# Nanobody mutations against ribosomal protein L30e

The target is 50S ribosomal protein L30e from a Thermoplasmata archaeon.

Target sequence: MNAVDIIRNLSRQGKVLYGADQARKSLERGIEVKLIIMAKNCPKDKREKIEKLAVERKVPIYYYDDTAENLGILCGKPFVVTTLTVLDNGSVDISPLLSGVSNYE

Starting nanobody, numbered sequentially along the chain: QVQLVESGGGLVQAGGSLRLSCAASGSTSLFLLMGWYRQAPGKQRELVATILFSGGTDYADSVKGRFTISRDNAKNTVYLQMNSLKPEDTAVYYCRHQPAVSRGGEEYWGQGTQVTVSS

A model of the two together, with the target as the first chain:
Amino acid sequence: MNAVDIIRNLSRQGKVLYGADQARKSLERGIEVKLIIMAKNCPKDKREKIEKLAVERKVPIYYYDDTAENLGILCGKPFVVTTLTVLDNGSVDISPLLSGVSNYE
Amino acid sequence: QVQLVESGGGLVQAGGSLRLSCAASGSTSLFLLMGWYRQAPGKQRELVATILFSGGTDYADSVKGRFTISRDNAKNTVYLQMNSLKPEDTAVYYCRHQPAVSRGGEEYWGQGTQVTVSS
């Protein structure tokens, strides 16, 4: 199952939060977060804050290789999604996202 | 398996400069954090500088204004430009890379490179 299918299934079958503010708040509050998915055009200031917190909390970040507009469409949302916070993957296997080796420019 | 290969250490006079580099070999992983730590004899390992994937930096107070960290994400390489070196900068310098994704929260450390600053 490729990354697009996994992310789509997480939005439908998992427990997820949408937006950079929700990701930041979850990490600041120490809520158990399984994975952060971040669109490539997430604003730099928001991205850096989330990255710093994810380092401290040892939470993985998957860098989605497309825009926040397309991530929103993928999740079936009428709004732009810069960041997707996965609290519970349910029956969705996220292992492929956690073991991924990728080039990013 | 990721291996970190450090270079650029050595002996330098006080006031001089060195540039350390550390490349990750054996992997094309994205790294959330890259950084440098140092350990002088008889002291605890201390943070020198870190840089996030997005470019955000953090420096120990003792090196601010003298050291500059940078990274090349295409090469999975972190650099430390060390200027105005002092004898108290003498230490073994270790690089650290933390992957963006990992099953166990794994981080990788280099074997260290000696920096010696003579007066």

Every structure described here, and every gain or loss in binding, is a computational estimate rather than a measurement.

## Round 1: Ser54Asn and Arg103Asp

Ser54Asn with Arg103Asp is predicted to make the nanobody a much looser binder than the parent sequence (the best design so far, which changes only where stated). In the parent, CDR2's Ser54 lies against target Arg47 and Glu48 and hydrogen-bonds to target Glu51, while CDR3's Arg103 only grazes the surface. The variant has no reliable pose, though asparagine may be too large for the serine's niche.

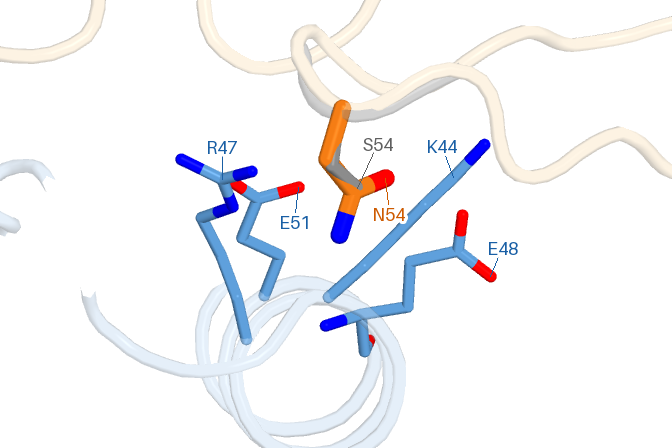
Ser54Asn overlaid on the parent's pose near target Arg47, Glu48 and Glu51, with the old side chain gray, the new one orange and target residues blue. Each close-up shows one of several predicted models, with close polar atoms joined by dashes; the description keeps to bonds found in a majority of the models.

## Round 2: Ser27Phe and Gly56Lys

Relative to the parent sequence, Ser27Phe with Gly56Lys is predicted to bind worse. Position 27 in CDR1, previously free, now reaches target Val101 and Tyr104, but the binder's Phe53 loses that tyrosine. Lys56 touches target Glu48 without the glycine's backbone hydrogen bond, a loss that the opposite charges may not offset.

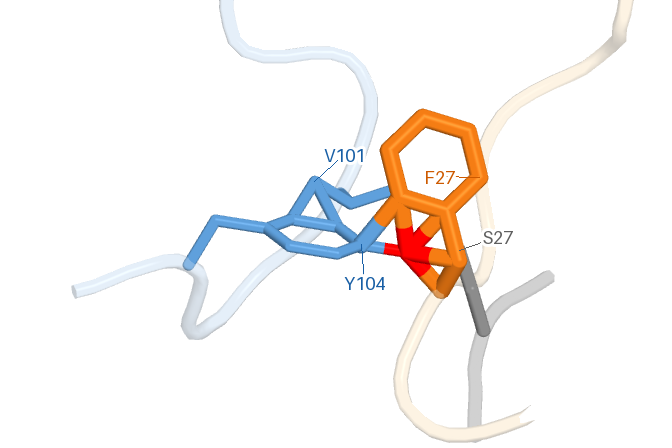
Ser27Phe with target Val101 and Tyr104.

## Round 3: Ser54Arg and Ser102Met

Ser54Arg with Ser102Met — predicted call: much worse. No dependable pose emerges. The binder's Ser102 is peripheral, so suspicion falls on position 54, where arginine complements the nearby target glutamates in charge but is far longer than serine.

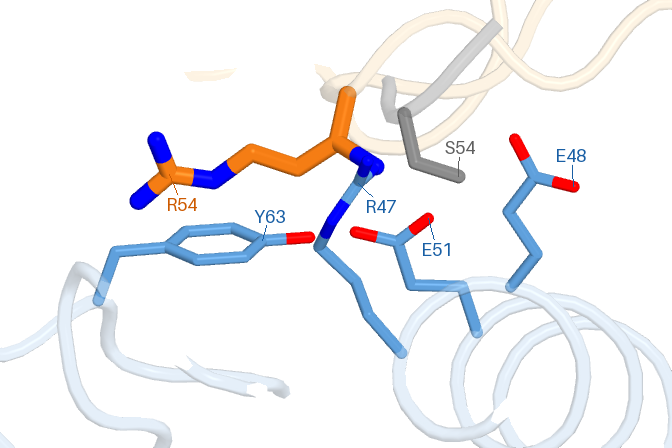
Ser54Arg with target Arg47, Glu48 and Glu51.

## Round 4: Leu30Asp and Ala100Thr

Leu30Asp with Ala100Thr is expected to loosen binding. CDR1's Leu30 rests on target Tyr63, Ser102 and Tyr104, whereas aspartate, a poor partner for aromatic rings, makes no lasting contact. Thr100 in CDR3 keeps alanine's backbone hydrogen bond with target Ile61 and its contact with target Tyr63. Nearby, binder Leu32 loses target Ile61 and binder Val101 loses target Tyr62.

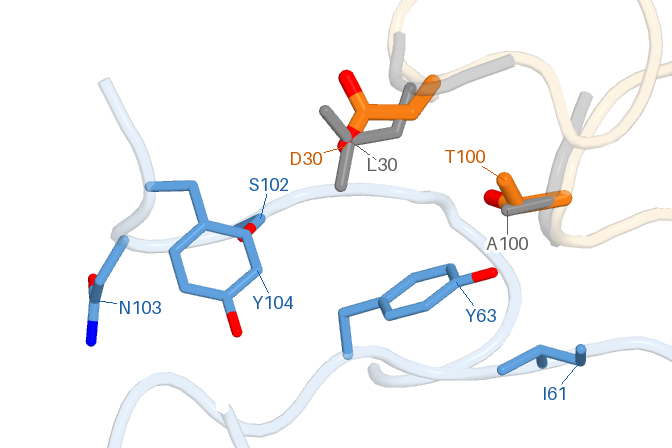
Leu30Asp and Ala100Thr with target Ile61, Tyr63 and Tyr104.

## Round 5: Thr28Met and Ala100Phe

Thr28Met with Ala100Phe is predicted to bind far worse than the parent sequence. The binder's Thr28 hardly meets the target, but its Ala100 sits right against a target strand. A phenyl ring there could push the backbones apart, although the modelled complex is too uncertain to show this.

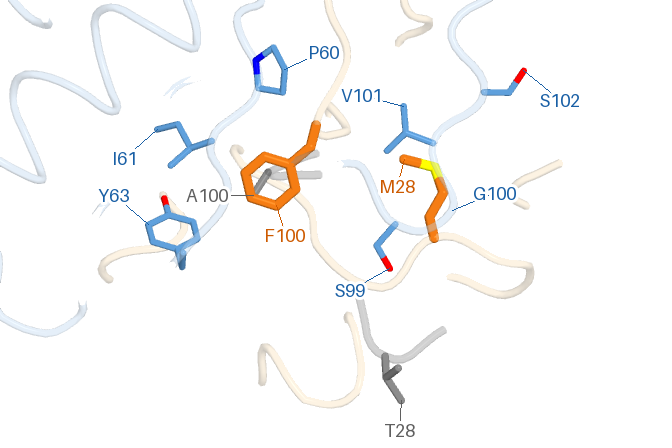
Thr28Met and Ala100Phe with target Ile61, Tyr63, Val101 and Ser102.

## Round 6: Leu32Asp and Leu52Arg

Leu32Asp with Leu52Arg — predicted call: much worse. In the parent, Leu32 covers target Glu51, Ala54, Val55 and Ile61, and Leu52 lies along target Glu51 and Lys52. The variant finds no convincing pose, plausibly because charges replace both nonpolar contacts with the target helix.

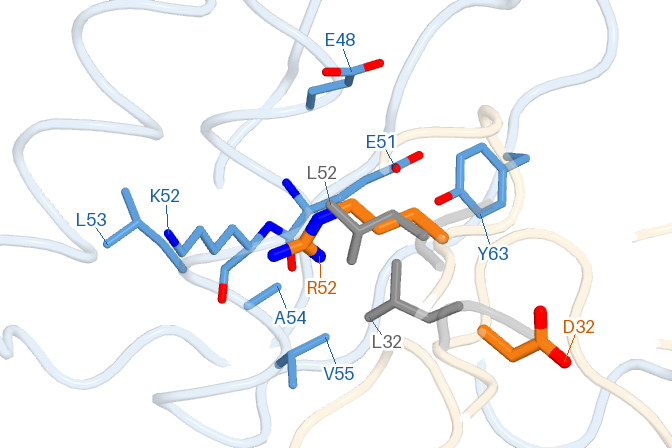
Leu32Asp and Leu52Arg overlaid on the parent's pose near target Glu51, Lys52 and Val55.

## Round 7: Leu32Ile and Glu107Ser

Leu32Ile with Glu107Ser is predicted to make a tighter binder, and both mutations join the parent sequence. Ile32 stays on target Glu51, Val55 and Ile61 but gives up target Ala54. Position 107 in CDR3 has no steady contact before or after. The contacts do not explain the gain, which could reflect isoleucine's shape or the removal of a negative charge.

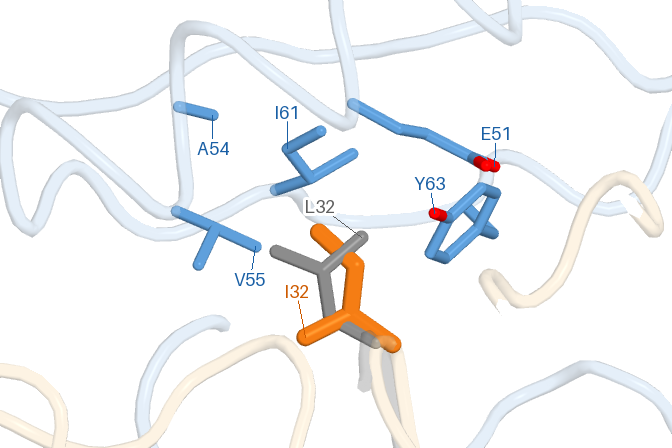
Leu32Ile with target Glu51, Ala54, Val55 and Ile61.

## Round 8: Gln98Tyr and Ala100Val

Relative to the new parent sequence, Gln98Tyr with Ala100Val is expected to bind far worse, with no trustworthy pose. The binder's Gln98 only brushes target Val55. Both mutations add bulk to CDR3, and valine's branch may crowd the backbone pairing with target Ile61.

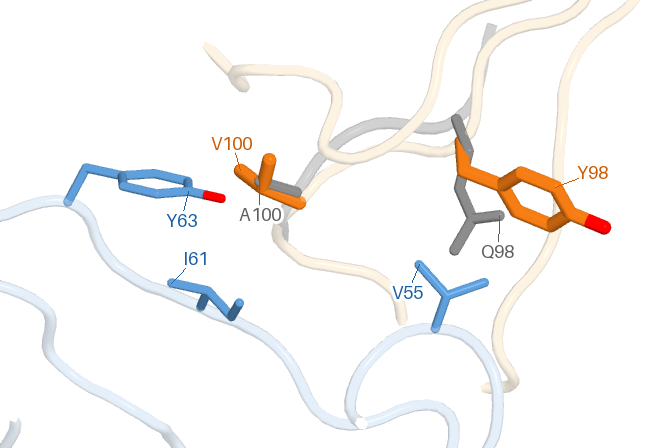
Gln98Tyr and Ala100Val with target Val55, Ile61 and Tyr63.

## Round 9: Ala100Val and Gly104Lys

Ala100Val with Gly104Lys — predicted call: much worse. Val100 loses both the hydrogen bond with target Ile61 and the contact with target Tyr63, touching target Val101 instead. Lys104, like the glycine, only skims target Lys58. This supports the idea that position 100 has little spare room.

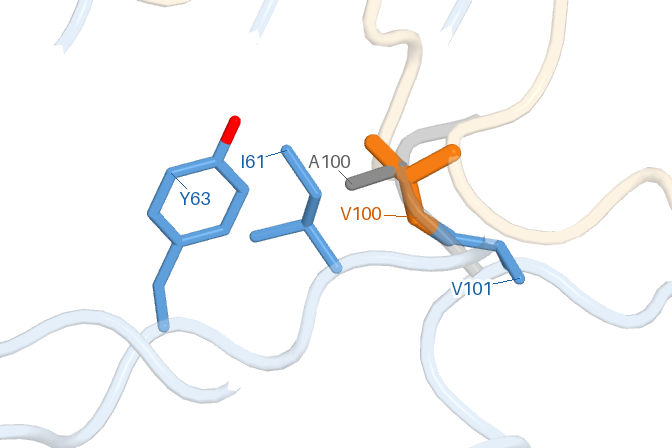
Ala100Val with target Ile61, Tyr63 and Val101.

## Round 10: Leu52Asn and Gly56Asn

Leu52Asn with Gly56Asn is predicted to make a much looser binder, and its placement is unresolved. Asparagine offers less nonpolar surface than Leu52 to the stalks of target Glu51 and Lys52. Gly56 is now only lightly in touch with target Glu48, but its flexibility may matter to CDR2's shape.

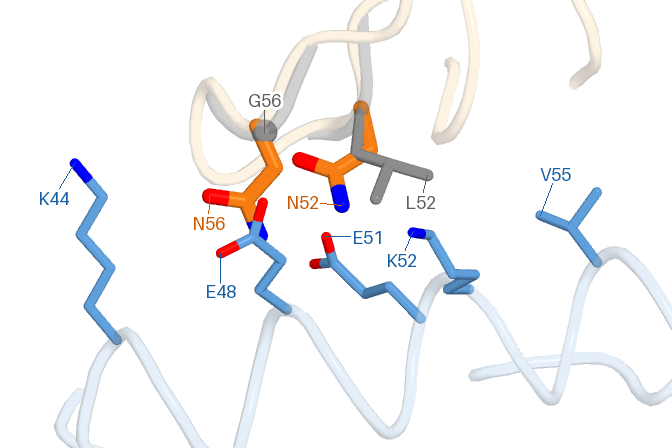
Leu52Asn and Gly56Asn overlaid on the parent's pose near target Glu48, Glu51 and Lys52.

## Round 11: Leu30Phe and Phe53Pro

Leu30Phe with Phe53Pro is expected to bind far worse than the parent sequence. Phe30 keeps target Tyr63 and Tyr104, adding target Ser102 and a backbone hydrogen bond with target Gly100. Pro53, however, trades target Tyr63 for target Glu51 and Tyr104, and binder Ser54 loses target Arg47. Removing the aromatic contact and constraining CDR2 may outweigh the additions.

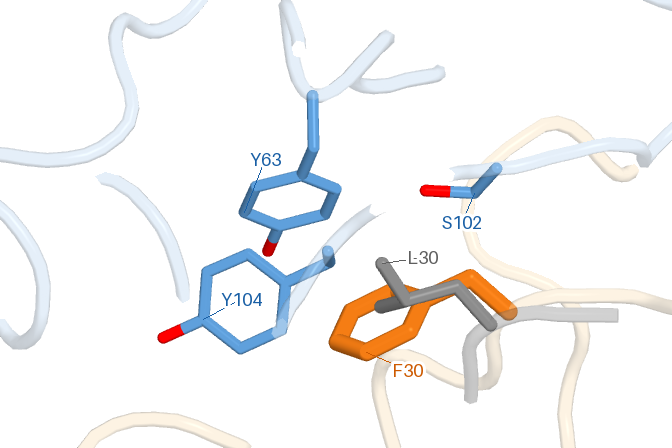
Leu30Phe with target Tyr63, Ser102 and Tyr104.

## Round 12: Ser54Ala and Gly56Pro

Ser54Ala with Gly56Pro — predicted call: worse. Ala54 keeps serine's packing and its backbone hydrogen bond to target Glu51, but has no hydroxyl for the side-chain bond. Pro56 settles against target Glu48, and binder Phe53 gains packing and a backbone hydrogen bond with target Glu51. The missing hydroxyl or the stiffer loop could account for the decline.

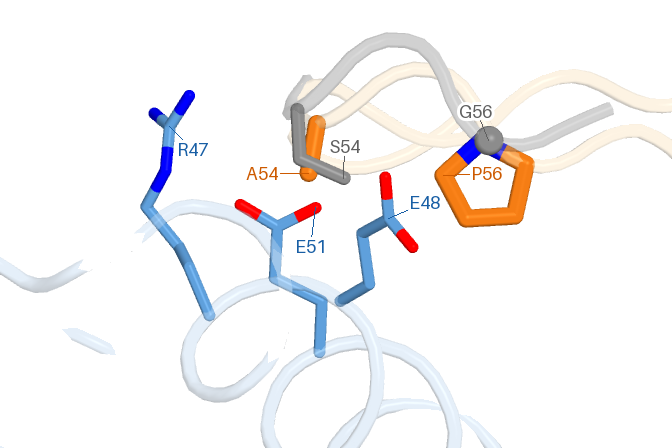
Ser54Ala and Gly56Pro with target Arg47, Glu48 and Glu51.

## Round 13: Leu52Ile and Phe53Arg

Leu52Ile with Phe53Arg is expected to loosen binding greatly, leaving no credible pose. Arginine replaces the ring that rests on target Tyr63, and isoleucine moves the branch point of the side chain lying along target Glu51 and Lys52. Either could be responsible.

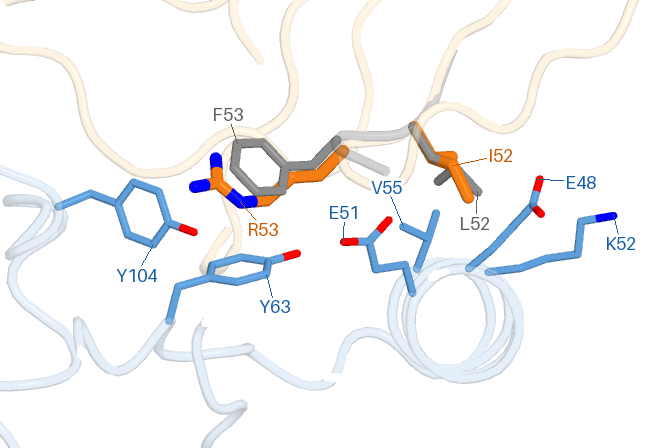
Leu52Ile and Phe53Arg overlaid on the parent's pose near target Glu51, Lys52 and Tyr63.

## Round 14: Ile32Met and Leu52Tyr

Relative to the parent sequence, Ile32Met with Leu52Tyr is predicted to bind far worse. The complex cannot be modelled with confidence. Both original side chains meet target Glu51 and both replacements are longer, suggesting that this helix face selects for shape as well as hydrophobicity.

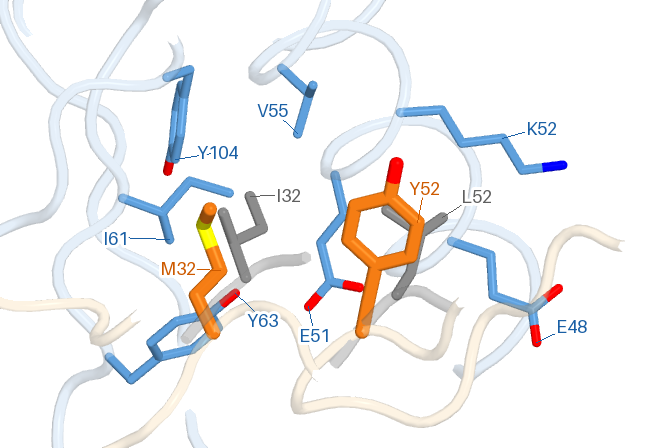
Ile32Met and Leu52Tyr with target Glu51, Lys52, Val55 and Ile61.

## Round 15: Leu30Phe and Ile32Pro

Leu30Phe with Ile32Pro — predicted call: much worse. No reliable pose is found. Proline may distort CDR1 and cover target Val55 and Ile61 poorly, while phenylalanine may be too bulky beside target Tyr63.

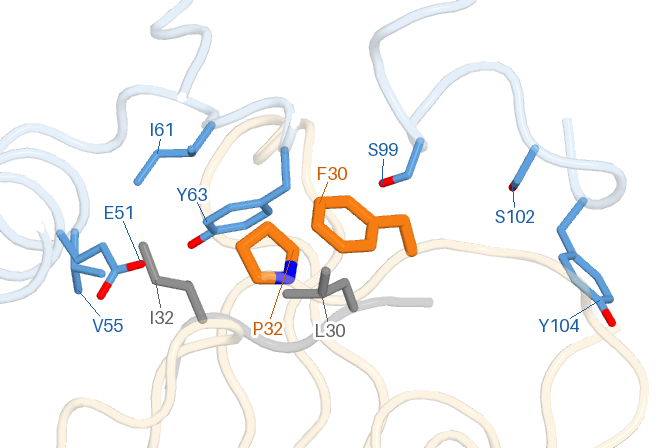
Leu30Phe and Ile32Pro with target Val55, Ile61, Tyr63 and Tyr104.

## Round 16: Val101Thr and Glu106Val

Val101Thr with Glu106Val is expected to make a tighter binder, and both mutations enter the parent sequence. The binder's Val101 touches target Tyr62, Leu98 and Gly100. Threonine, similar in shape, keeps the first two, adds target Leu97, and hydrogen-bonds to target Ser99 through both backbone and side chain. Binder Ser102 also bonds to that serine, and Val106 reaches target Val101, which the glutamate does not. Both mutations may help CDR3 hold this target loop.

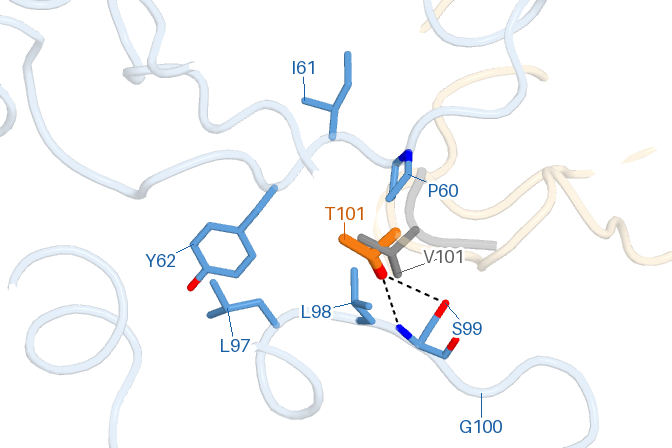
Val101Thr with target Tyr62, Leu97, Leu98 and Ser99.

## Round 17: Leu33Phe and Gly104Pro

Leu33Phe with Gly104Pro is predicted to bind far worse than the updated parent sequence. Phe33 in CDR1 still touches target Val55, and Pro104 presses on target Lys58, which the glycine only grazes. But the pose shifts, and binder Thr101 loses target Leu97 and part of its bonding to target Ser99. The larger ring or the more rigid CDR3 may displace the nanobody.

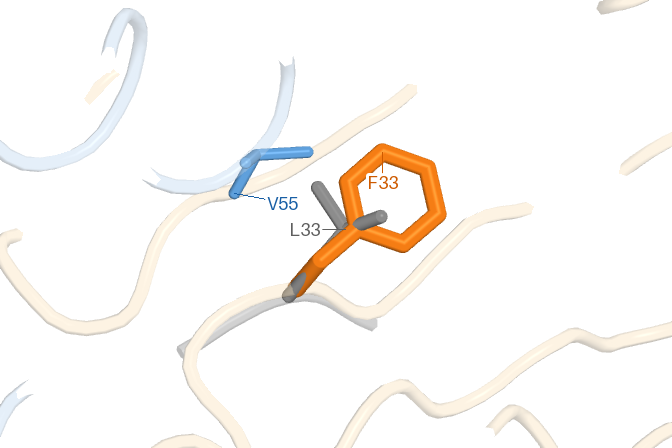
Leu33Phe with target Val55.

## Round 18: Ser29Glu and Leu30Ile

Ser29Glu with Leu30Ile — predicted call: better. Both are kept in the parent sequence. Glu29 hydrogen-bonds to target Ser99, which the shorter serine does not reach, and Ile30 preserves leucine's contact with target Tyr63. Binder Pro99 gains target Ser99 and binder Val106 gains target Asn103, while binder Thr101 and Ser102 each give up a bond to target Ser99. Sharing this loop between CDR1 and CDR3 may be the advantage.

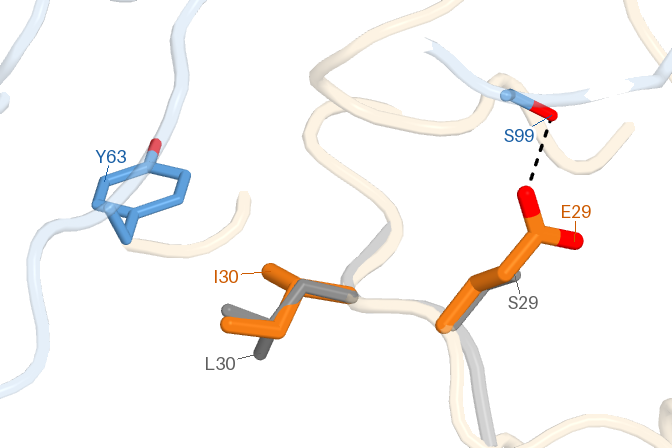
Ser29Glu and Leu30Ile with target Tyr63 and Ser99.

## Round 19: Ile32Leu and Thr101Val

Ile32Leu with Thr101Val is predicted to make a much looser binder than the parent sequence. Leu32 touches the same residues as isoleucine, but the binder's Val101 loses target Leu97 and the hydrogen bonds to target Ser99. Binder Glu29 and Pro99 also lose that serine, and binder Val106 leaves target Val101. Threonine's hydroxyl therefore seems to organize this region, though its effect is not isolated.

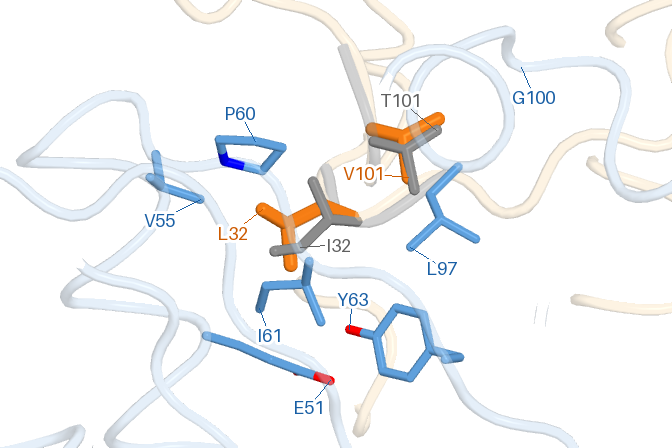
Ile32Leu and Thr101Val with target Glu51, Val55, Ile61 and Leu97.

## Final design

The best design comes from round 18 and carries Ser29Glu, Leu30Ile, Leu32Ile, Val101Thr, Glu106Val and Glu107Ser. Its interface is confidently modelled, and it is predicted to bind far better than the starting nanobody.

Final sequence: QVQLVESGGGLVQAGGSLRLSCAASGSTEIFILMGWYRQAPGKQRELVATILFSGGTDYADSVKGRFTISRDNAKNTVYLQMNSLKPEDTAVYYCRHQPATSRGGVSYWGQGTQVTVSS

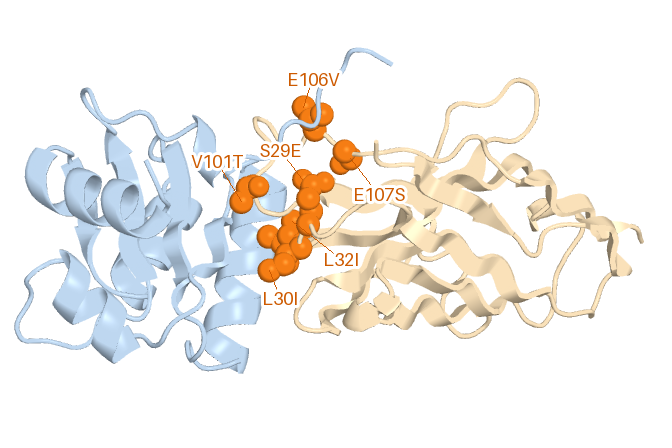
The final complex, with the target pale blue, the binder pale orange and side chains that differ from the start as orange spheres.

## What the target wants

Since the mutations come in pairs, preferences at single positions are inferences. Along the target helix bearing Glu48, Glu51, Lys52 and Val55, the predictions favor compact aliphatic side chains on the binder: Ile32, Leu33 and Leu52. They also favor a small hydroxyl at binder position 54 to bond with target Glu51, and glycine at 56.

At the target strand from Ile61 to Tyr63, they favor binder Ala100 for close backbone pairing, with binder Ile30 and Phe53 against the Tyr63 ring. The target loop around Ser99 appears to suit hydrogen-bonding partners, binder Thr101 and Glu29, with nonpolar Val106 against target Val101.

The predictions disfavor enlarging binder positions 54 or 100, replacing Leu52, placing charges at 30, 32 or 53, and introducing prolines into the contacting loops. Extra contacts tend not to pay when they come at the cost of the hydrogen bonds to target Glu51, Ile61 or Ser99, unless another binder residue takes over the bond.